# Refining a minibinder against an iron chaperone

The target is an iron chaperone from an unclassified Macrococcus, or possibly one domain of it.

Target sequence: MHKFDPFFDKLEDVNQLGKVQDLFEWVENTFPQLEREFKWNTPMYSDHGTFILGVSTAKAHISIAPENKTMERFKDKIEAAGYTQTAGLFKVKWKQEFDYNLLKEMIEYNIEDKKDVETFWRK

Starting binder: QNLTDAEKRALYQEKFERYLFLSPYLDDNEQELVKNGAKATEYISSVKEYEDIVGFMEQYVSPYLNQ

The predicted pose of the binder on its target:
Amino acid sequence: MHKFDPFFDKLEDVNQLGKVQDLFEWVENTFPQLEREFKWNTPMYSDHGTFILGVSTAKAHISIAPENKTMERFKDKIEAAGYTQTAGLFKVKWKQEFDYNLLKEMIEYNIEDKKDVETFWRK
Amino acid sequence: QNLTDAEKRALYQEKFERYLFLSPYLDDNEQELVKNGAKATEYISSVKEYEDIVGFMEQYVSPYLNQ
């Protein structure tokens, strides 16, 4: 996790740090082909140079950003999981559990849908 | 394509300034992300880097900027 160390150093709550580390461990174990990116002080995962998933934190929640197209595709499932959302990210409160089945679907969708994308973001 | 690198930088700079203008209306997570993007613009050497920062802002700070 050394690439994300600056992000971890800002999390003073041990339970919050552990929750974020568990998420990253799950992503890396489930999708070992993804590469860590640390851009704009924000941990991200990419595949062949294109963005797949980003993670940030706030006082009340973790934010997970799977790119706007994926948010639109999964907006009903995100709402059903109990997460608030913007057009670009959804928010998992610190006491809420991650819906790993939903996360897996989103990341799988991004990997396949962006298979031929050569830019960091979708156009 | 039709724009020079200088013109592209000016367009992306203007877009980024709108994110800064909206910053007080964002939640604390989005405000931190805007601040991180602003810090990064101090060191940008290419149009591609500027495009990527604007894309970051669009993904993370998103919906009120497309109106």

All structures and binding outcomes here are computed, and none has been measured in an experiment.

## Trial 1

Should N36S/F56G be avoided? Yes, predicted binding drops. The binder loses a little of its side chain at position 36 in helix 2 and an entire aromatic ring at position 56 in helix 3. Neither this variant nor the start docks reliably, so contacts cannot explain the difference.

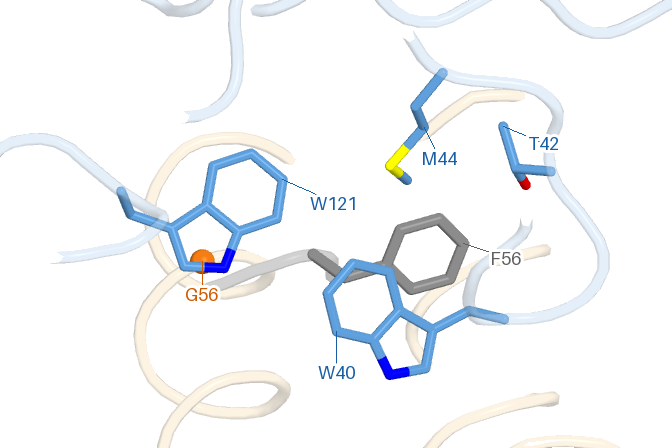
F56G near target Trp40, Thr42, Met44 and Trp121, with the old side chain in gray, the new in orange and target residues in blue. Throughout, dashed lines are the polar contacts of just the one model drawn; only those that persist from model to model count as bonds in the text.

## Trial 2

What does N29Y/D52A do to the interaction? It loosens it, in the prediction. Helix 2 gains a large aromatic ring and helix 3 loses a negative charge, but the binder still finds no definite position on the target.

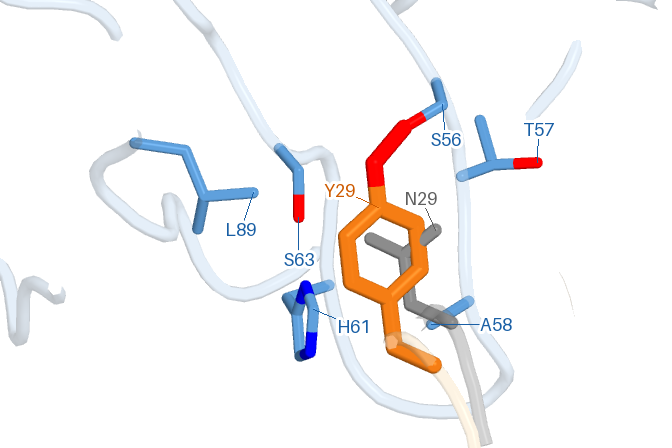
N29Y with target Ser56, Thr57, Ala58, His61, Ser63 and Leu89.

## Trial 3

Does N36Y/S62L give the target a stronger partner than the best design so far? No, a weaker one is predicted. Small polar residues in helix 2 and the loop after helix 3 become bulkier and more hydrophobic, and the docking remains uncertain.

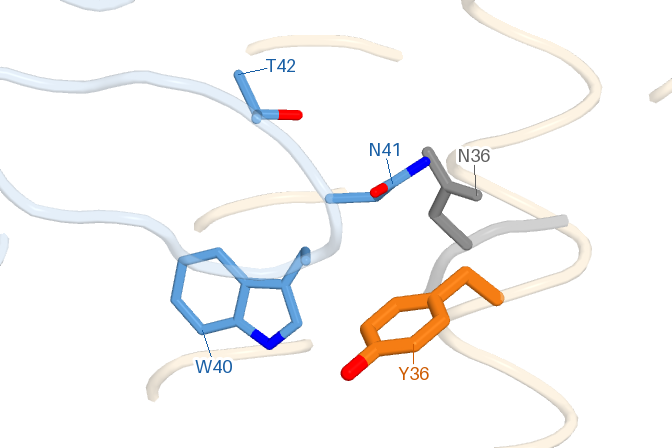
N36Y with target Trp40, Asn41 and Thr42.

## Trial 4

Is binding tighter, looser or the same with N29Q/S46D? Looser, as computed. The amide at binder position 29 lengthens and the loop before helix 3 gains a negative charge, with no dependable contacts to interpret.

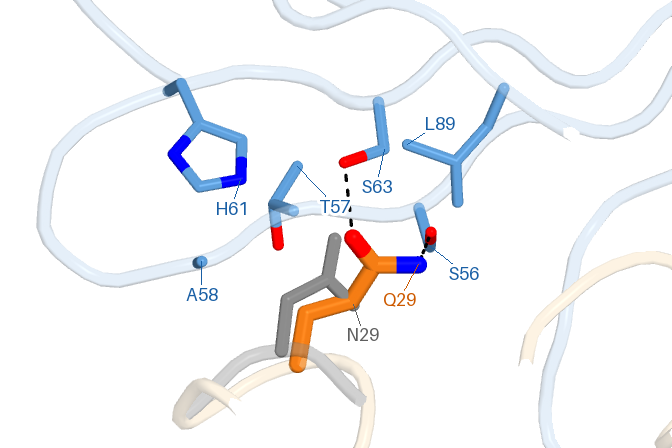
N29Q with target Ser56, Thr57, Ala58, His61, Ser63 and Leu89.

## Trial 5

Should we steer clear of D52N/F56R? Yes, binding is expected to fall. Helix 3 becomes more positive and gives up its phenyl ring, while its placement stays unresolved.

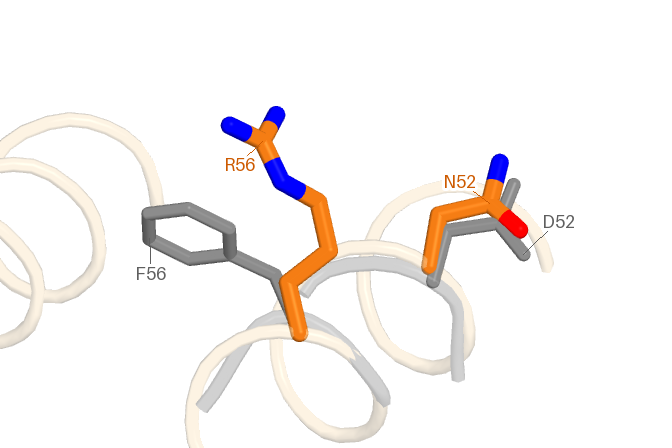
F56R and D52N, with the old binder laid onto the new pose and no target residue close enough to draw.

## Trial 6

How does N29L/F56L affect the interaction? The modelled interaction loosens. Leucine removes a polar group from helix 2 and an aromatic ring from helix 3. Again there is no trustworthy pose, and the starting design remains the best so far.

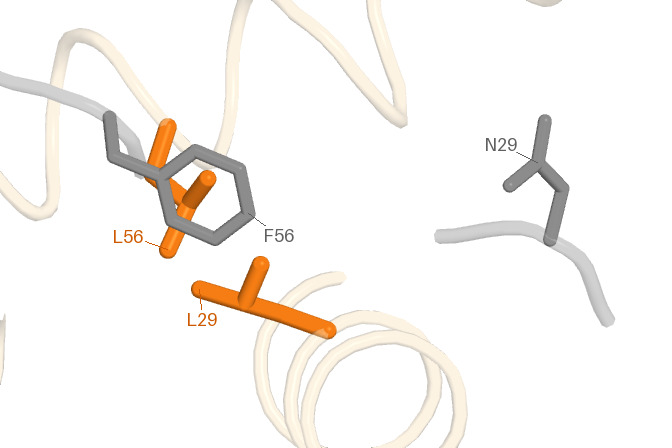
N29L and F56L, with the old binder laid onto the new pose and no target residue near enough to show.

## Trial 7

Would N29H/I53V make a stronger partner? Yes, a stronger one is predicted, and a well-defined pose appears. Binder His29 hydrogen-bonds to Ser56 and Ser63 on the target's strands and rests against Ala58. In helix 3, binder Val53 lies against Trp40 in a target loop.

Histidine's compact ring can both donate and accept hydrogen bonds, which may suit these serines. Tyrosine, glutamine and leucine brought no such pose, though each had a different accompanying change. We cannot divide the credit between His29 and Val53, and both are carried forward.

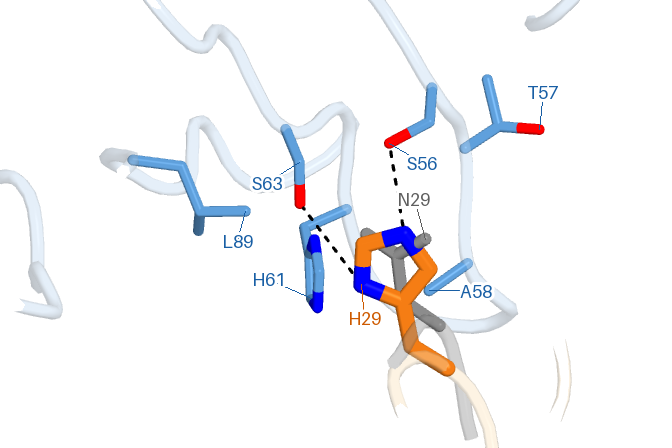
N29H with target Ser56, Thr57, Ala58, His61, Ser63 and Leu89.

## Trial 8

What is the verdict on F16K/Y50K: tighter, looser or the same? Looser by prediction, and the pose becomes uncertain. Neither binder Phe16 in helix 1 nor Tyr50 in helix 3 touched the target consistently. Their rings may support the binder's own fold in a way charged lysines cannot.

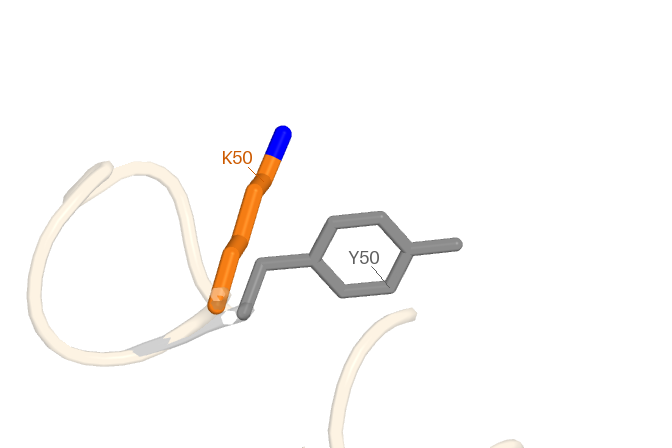
Y50K, with no target residue close enough to draw.

## Trial 9

Is F56Q/Q59N a pair to avoid? Yes, predicted binding drops sharply and the defined pose is lost. Binder Phe56 had nestled against target Trp40, Thr42 and Met44, a largely nonpolar patch that probably suits glutamine poorly. Binder Gln59, also in helix 3, had lain against target Glu67 and Trp121 and hydrogen-bonded to the backbone of Asn68. The shorter asparagine may not reach as far.

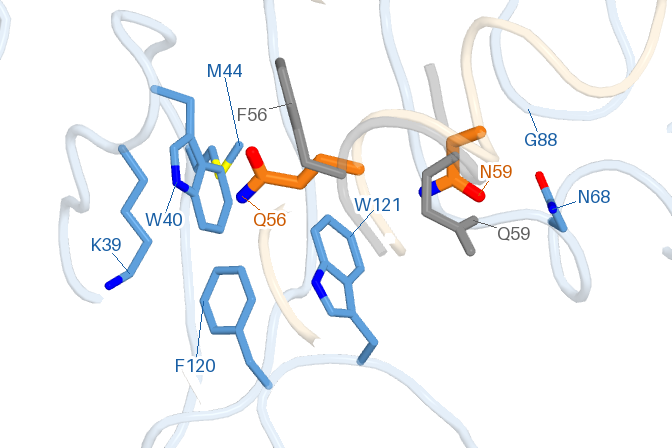
Q59N and F56Q laid onto the earlier design's pose, with target residues including Trp40, Met44, Asn68 and Trp121.

## Trial 10

What happens to the interaction with D52N/V53I/F56Y? It loosens greatly in the model, leaving no reliable pose. All three original binder residues touched target Trp40, and the backbone of Asp52 hydrogen-bonded to target Trp121. A lost charge, an added methyl group or a hydroxyl in a nonpolar patch could each upset this cluster.

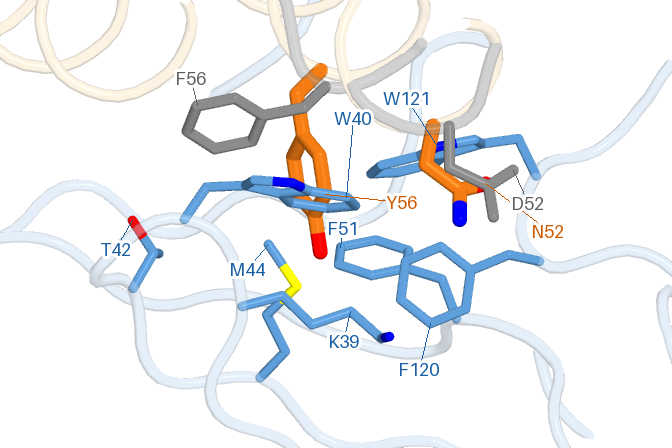
F56Y and D52N laid onto the earlier design's pose, with target residues including Trp40, Thr42, Met44 and Trp121.

## Trial 11

Does the target gain a stronger partner from D52T/F56M? No, a far weaker one is expected, and its docking is uncertain. Methionine keeps binder position 56 hydrophobic but offers target Trp40 and Met44 no flat ring. Threonine at 52 removes a charge and branches close to the backbone, which helices tend to disfavor. Either could be responsible.

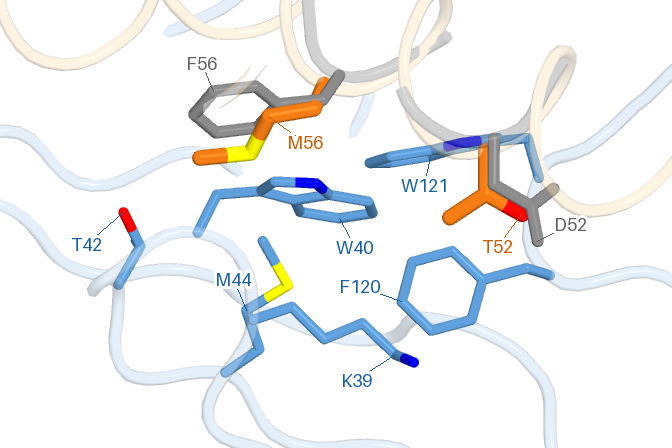
F56M and D52T with target residues including Trp40, Thr42, Met44 and Trp121.

## Trial 12

Tighter, looser or unchanged with E58T/Q59H? Tighter, as computed. In helix 3, binder Glu58 only grazed target Asn68, whereas Thr58 hydrogen-bonds to it through its backbone. His59 keeps glutamine's packing on target Glu67 and Trp121, bonds backbone to backbone with Asn68, and adds hydrogen bonds to Glu67 and the backbone of Arg122.

Binder Tyr60 also settles against target Trp121, and binder Pro63 against Asn68. The closer fit plausibly explains the gain, and both changes go forward.

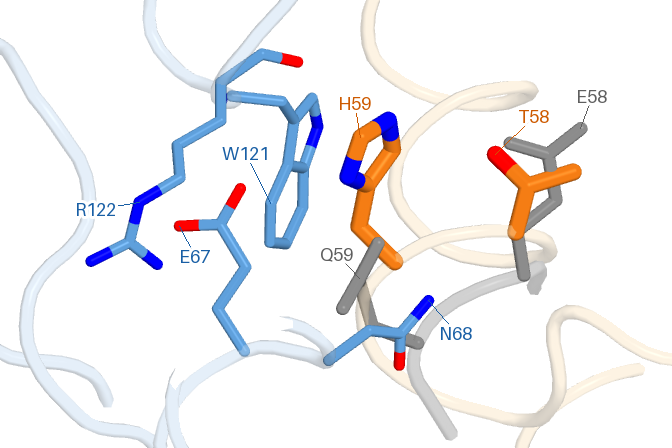
Q59H and E58T with target Glu67, Asn68, Trp121 and Arg122.

## Trial 13

Should N36S/H59Q be avoided? Yes, on this design predicted binding falls. Binder position 36 trades packing on target Asn41 for packing and a hydrogen bond at Trp40, while Gln59 lacks histidine's bonds to target Glu67 and Arg122.

Elsewhere, binder Asp27 loses a salt bridge with target Lys91, His29 stops packing on Ser63, and Tyr60 leaves Phe51. These scattered losses may outweigh the new bond.

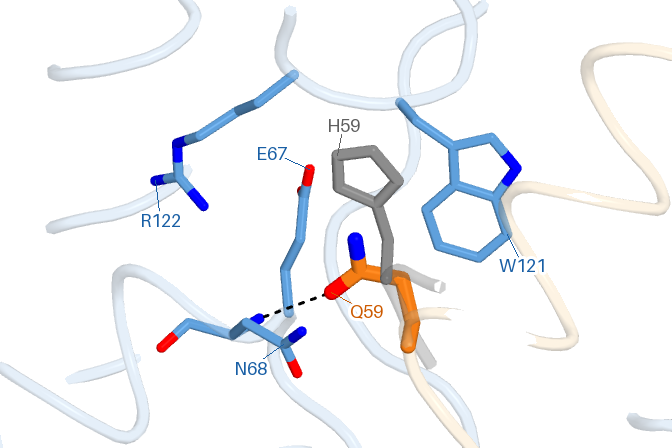
H59Q with target Glu67, Asn68, Trp121 and Arg122.

## Trial 14

What does N36S/V53I do to the interaction? It is predicted to loosen. Binder Ile53 packs on target Trp40 as valine did, but Ser36 only brushes Trp40 and Asn41, where asparagine sat against Asn41. Serine has now featured in every variant at this position that kept a defined pose, each time with a decline. It may be too short, though it never appears alone.

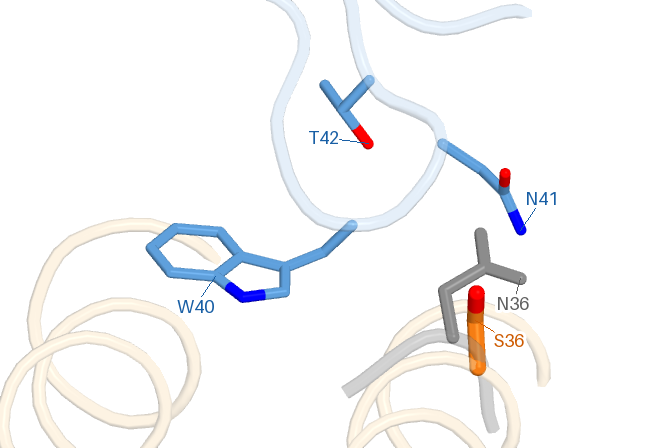
N36S with target Trp40, Asn41 and Thr42.

## Trial 15

Does F21K/T58E/H59Q make a stronger partner than the best design so far? Yes, the prediction is stronger, and all three changes are kept. Binder Glu58 retains the backbone bond to target Asn68, and Gln59 bonds to Asn68 in place of Glu67 and Arg122. Binder Asn36 gains a hydrogen bond to the backbone of target Trp40, while Tyr60 and Pro63 lose some packing.

Because positions 58 and 59 have reverted, this is the trial 7 design plus F21K, and that change accounts for the advantage over it. Yet position 21, in helix 1, has no lasting target contact as either residue, so the benefit is presumably indirect.

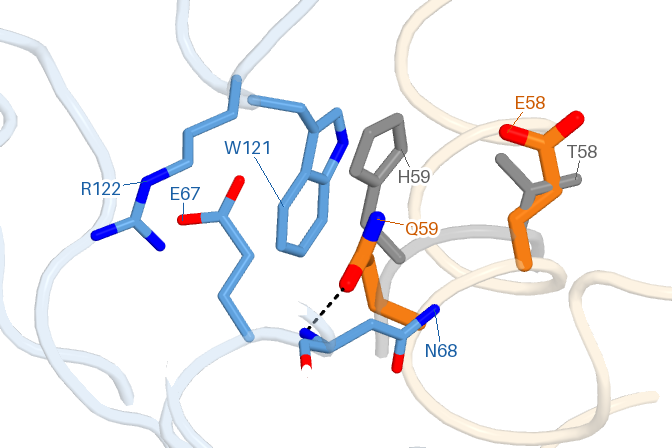
H59Q and T58E with target Glu67, Asn68, Trp121 and Arg122.

## Trial 16

Is binding tighter, looser or the same with T41F/E42R? Tighter in the model, so both changes are carried forward. Neither of these helix 2 positions holds a contact with the target, before or after.

Binder Tyr60 now packs on target Leu89 and Trp121, while His29 stops packing on Ser56 and Gln59 loses a hydrogen bond to Asn68. A small shift in how the binder sits may be at work, but the contacts do not settle it.

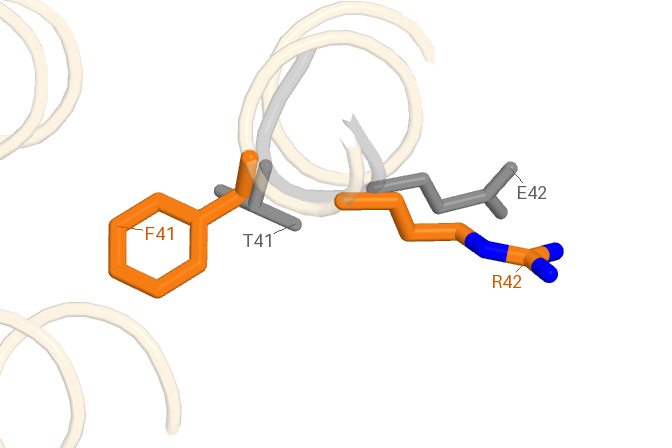
T41F and E42R, with no target residue near enough to show.

## Trial 17

Should we avoid E32R/A40V/E51N? Yes, predicted binding drops steeply. Binder Glu32 in helix 2 and Glu51 in helix 3 had formed salt bridges with target Lys10 and Lys123, respectively. Arg32 instead bonds to the backbone of target Thr57, and Asn51 merely skims Trp121. Binder Val40 grazes target Trp40 as alanine did.

Binder Tyr60 also leaves Trp121. Binder Asp27 regains target Lys91 and His29 packs more widely, but this does not compensate. Losing the glutamates' charge pairing is the likeliest cause.

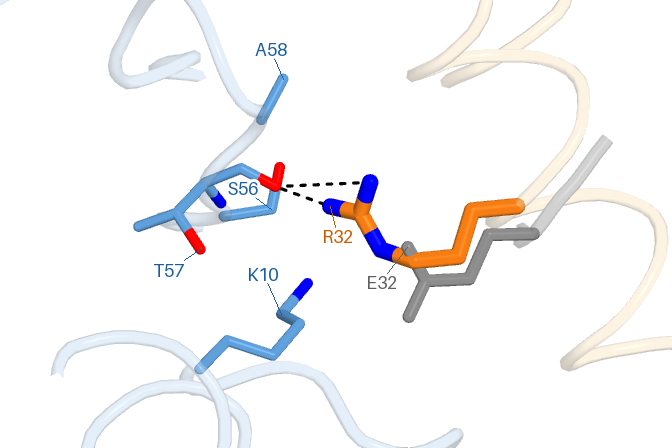
E32R with target Lys10, Ser56, Thr57 and Ala58.

## What this target wants from a binder

The best design overall comes from trial 16 and carries F21K/N29H/T41F/E42R/I53V. It has a confidently modelled interface and is predicted to bind far better than the start.

Final binder: QNLTDAEKRALYQEKFERYLKLSPYLDDHEQELVKNGAKAFRYISSVKEYEDVVGFMEQYVSPYLNQ

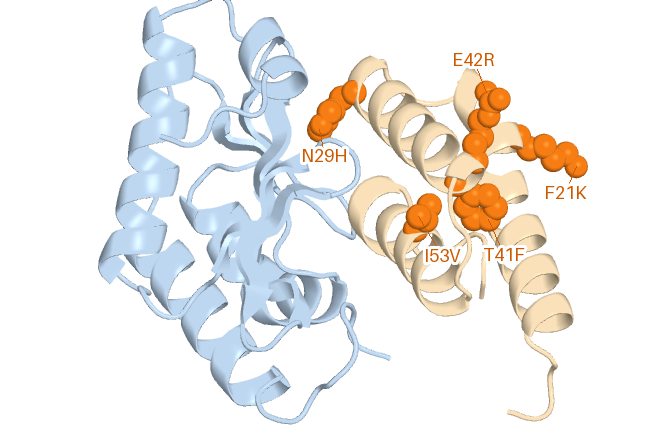
The final complex, with the target in pale blue, the binder in pale orange and side chains that differ from the start as orange spheres.

The predictions favor an aromatic center on binder helix 3. Phe56 meets target Trp40, Met44 and Trp121, with Asp52 and a compact Val53 also against Trp40. Tyr60, which was never varied, covers target Thr42, Met44, Phe51, Ala65, Leu89 and Trp121.

Around that center they favor polar side chains: His29 at target Ser56 and Ser63, Asn36 at the Trp40 backbone, and glutamine or histidine at 59 beside target Glu67 and Asn68. Acidic residues at binder positions 32 and 51 complement target Lys10 and Lys123. Away from the interface, Lys21 and the Phe41/Arg42 pair appear to help.

The predictions disfavor replacing binder Phe56 or Asp52, shortening Asn36 or Gln59, giving up the lysine-facing glutamates, and putting lysines at 16 and 50. Each of those changes came with others, so the warning is firmest for the combinations tried.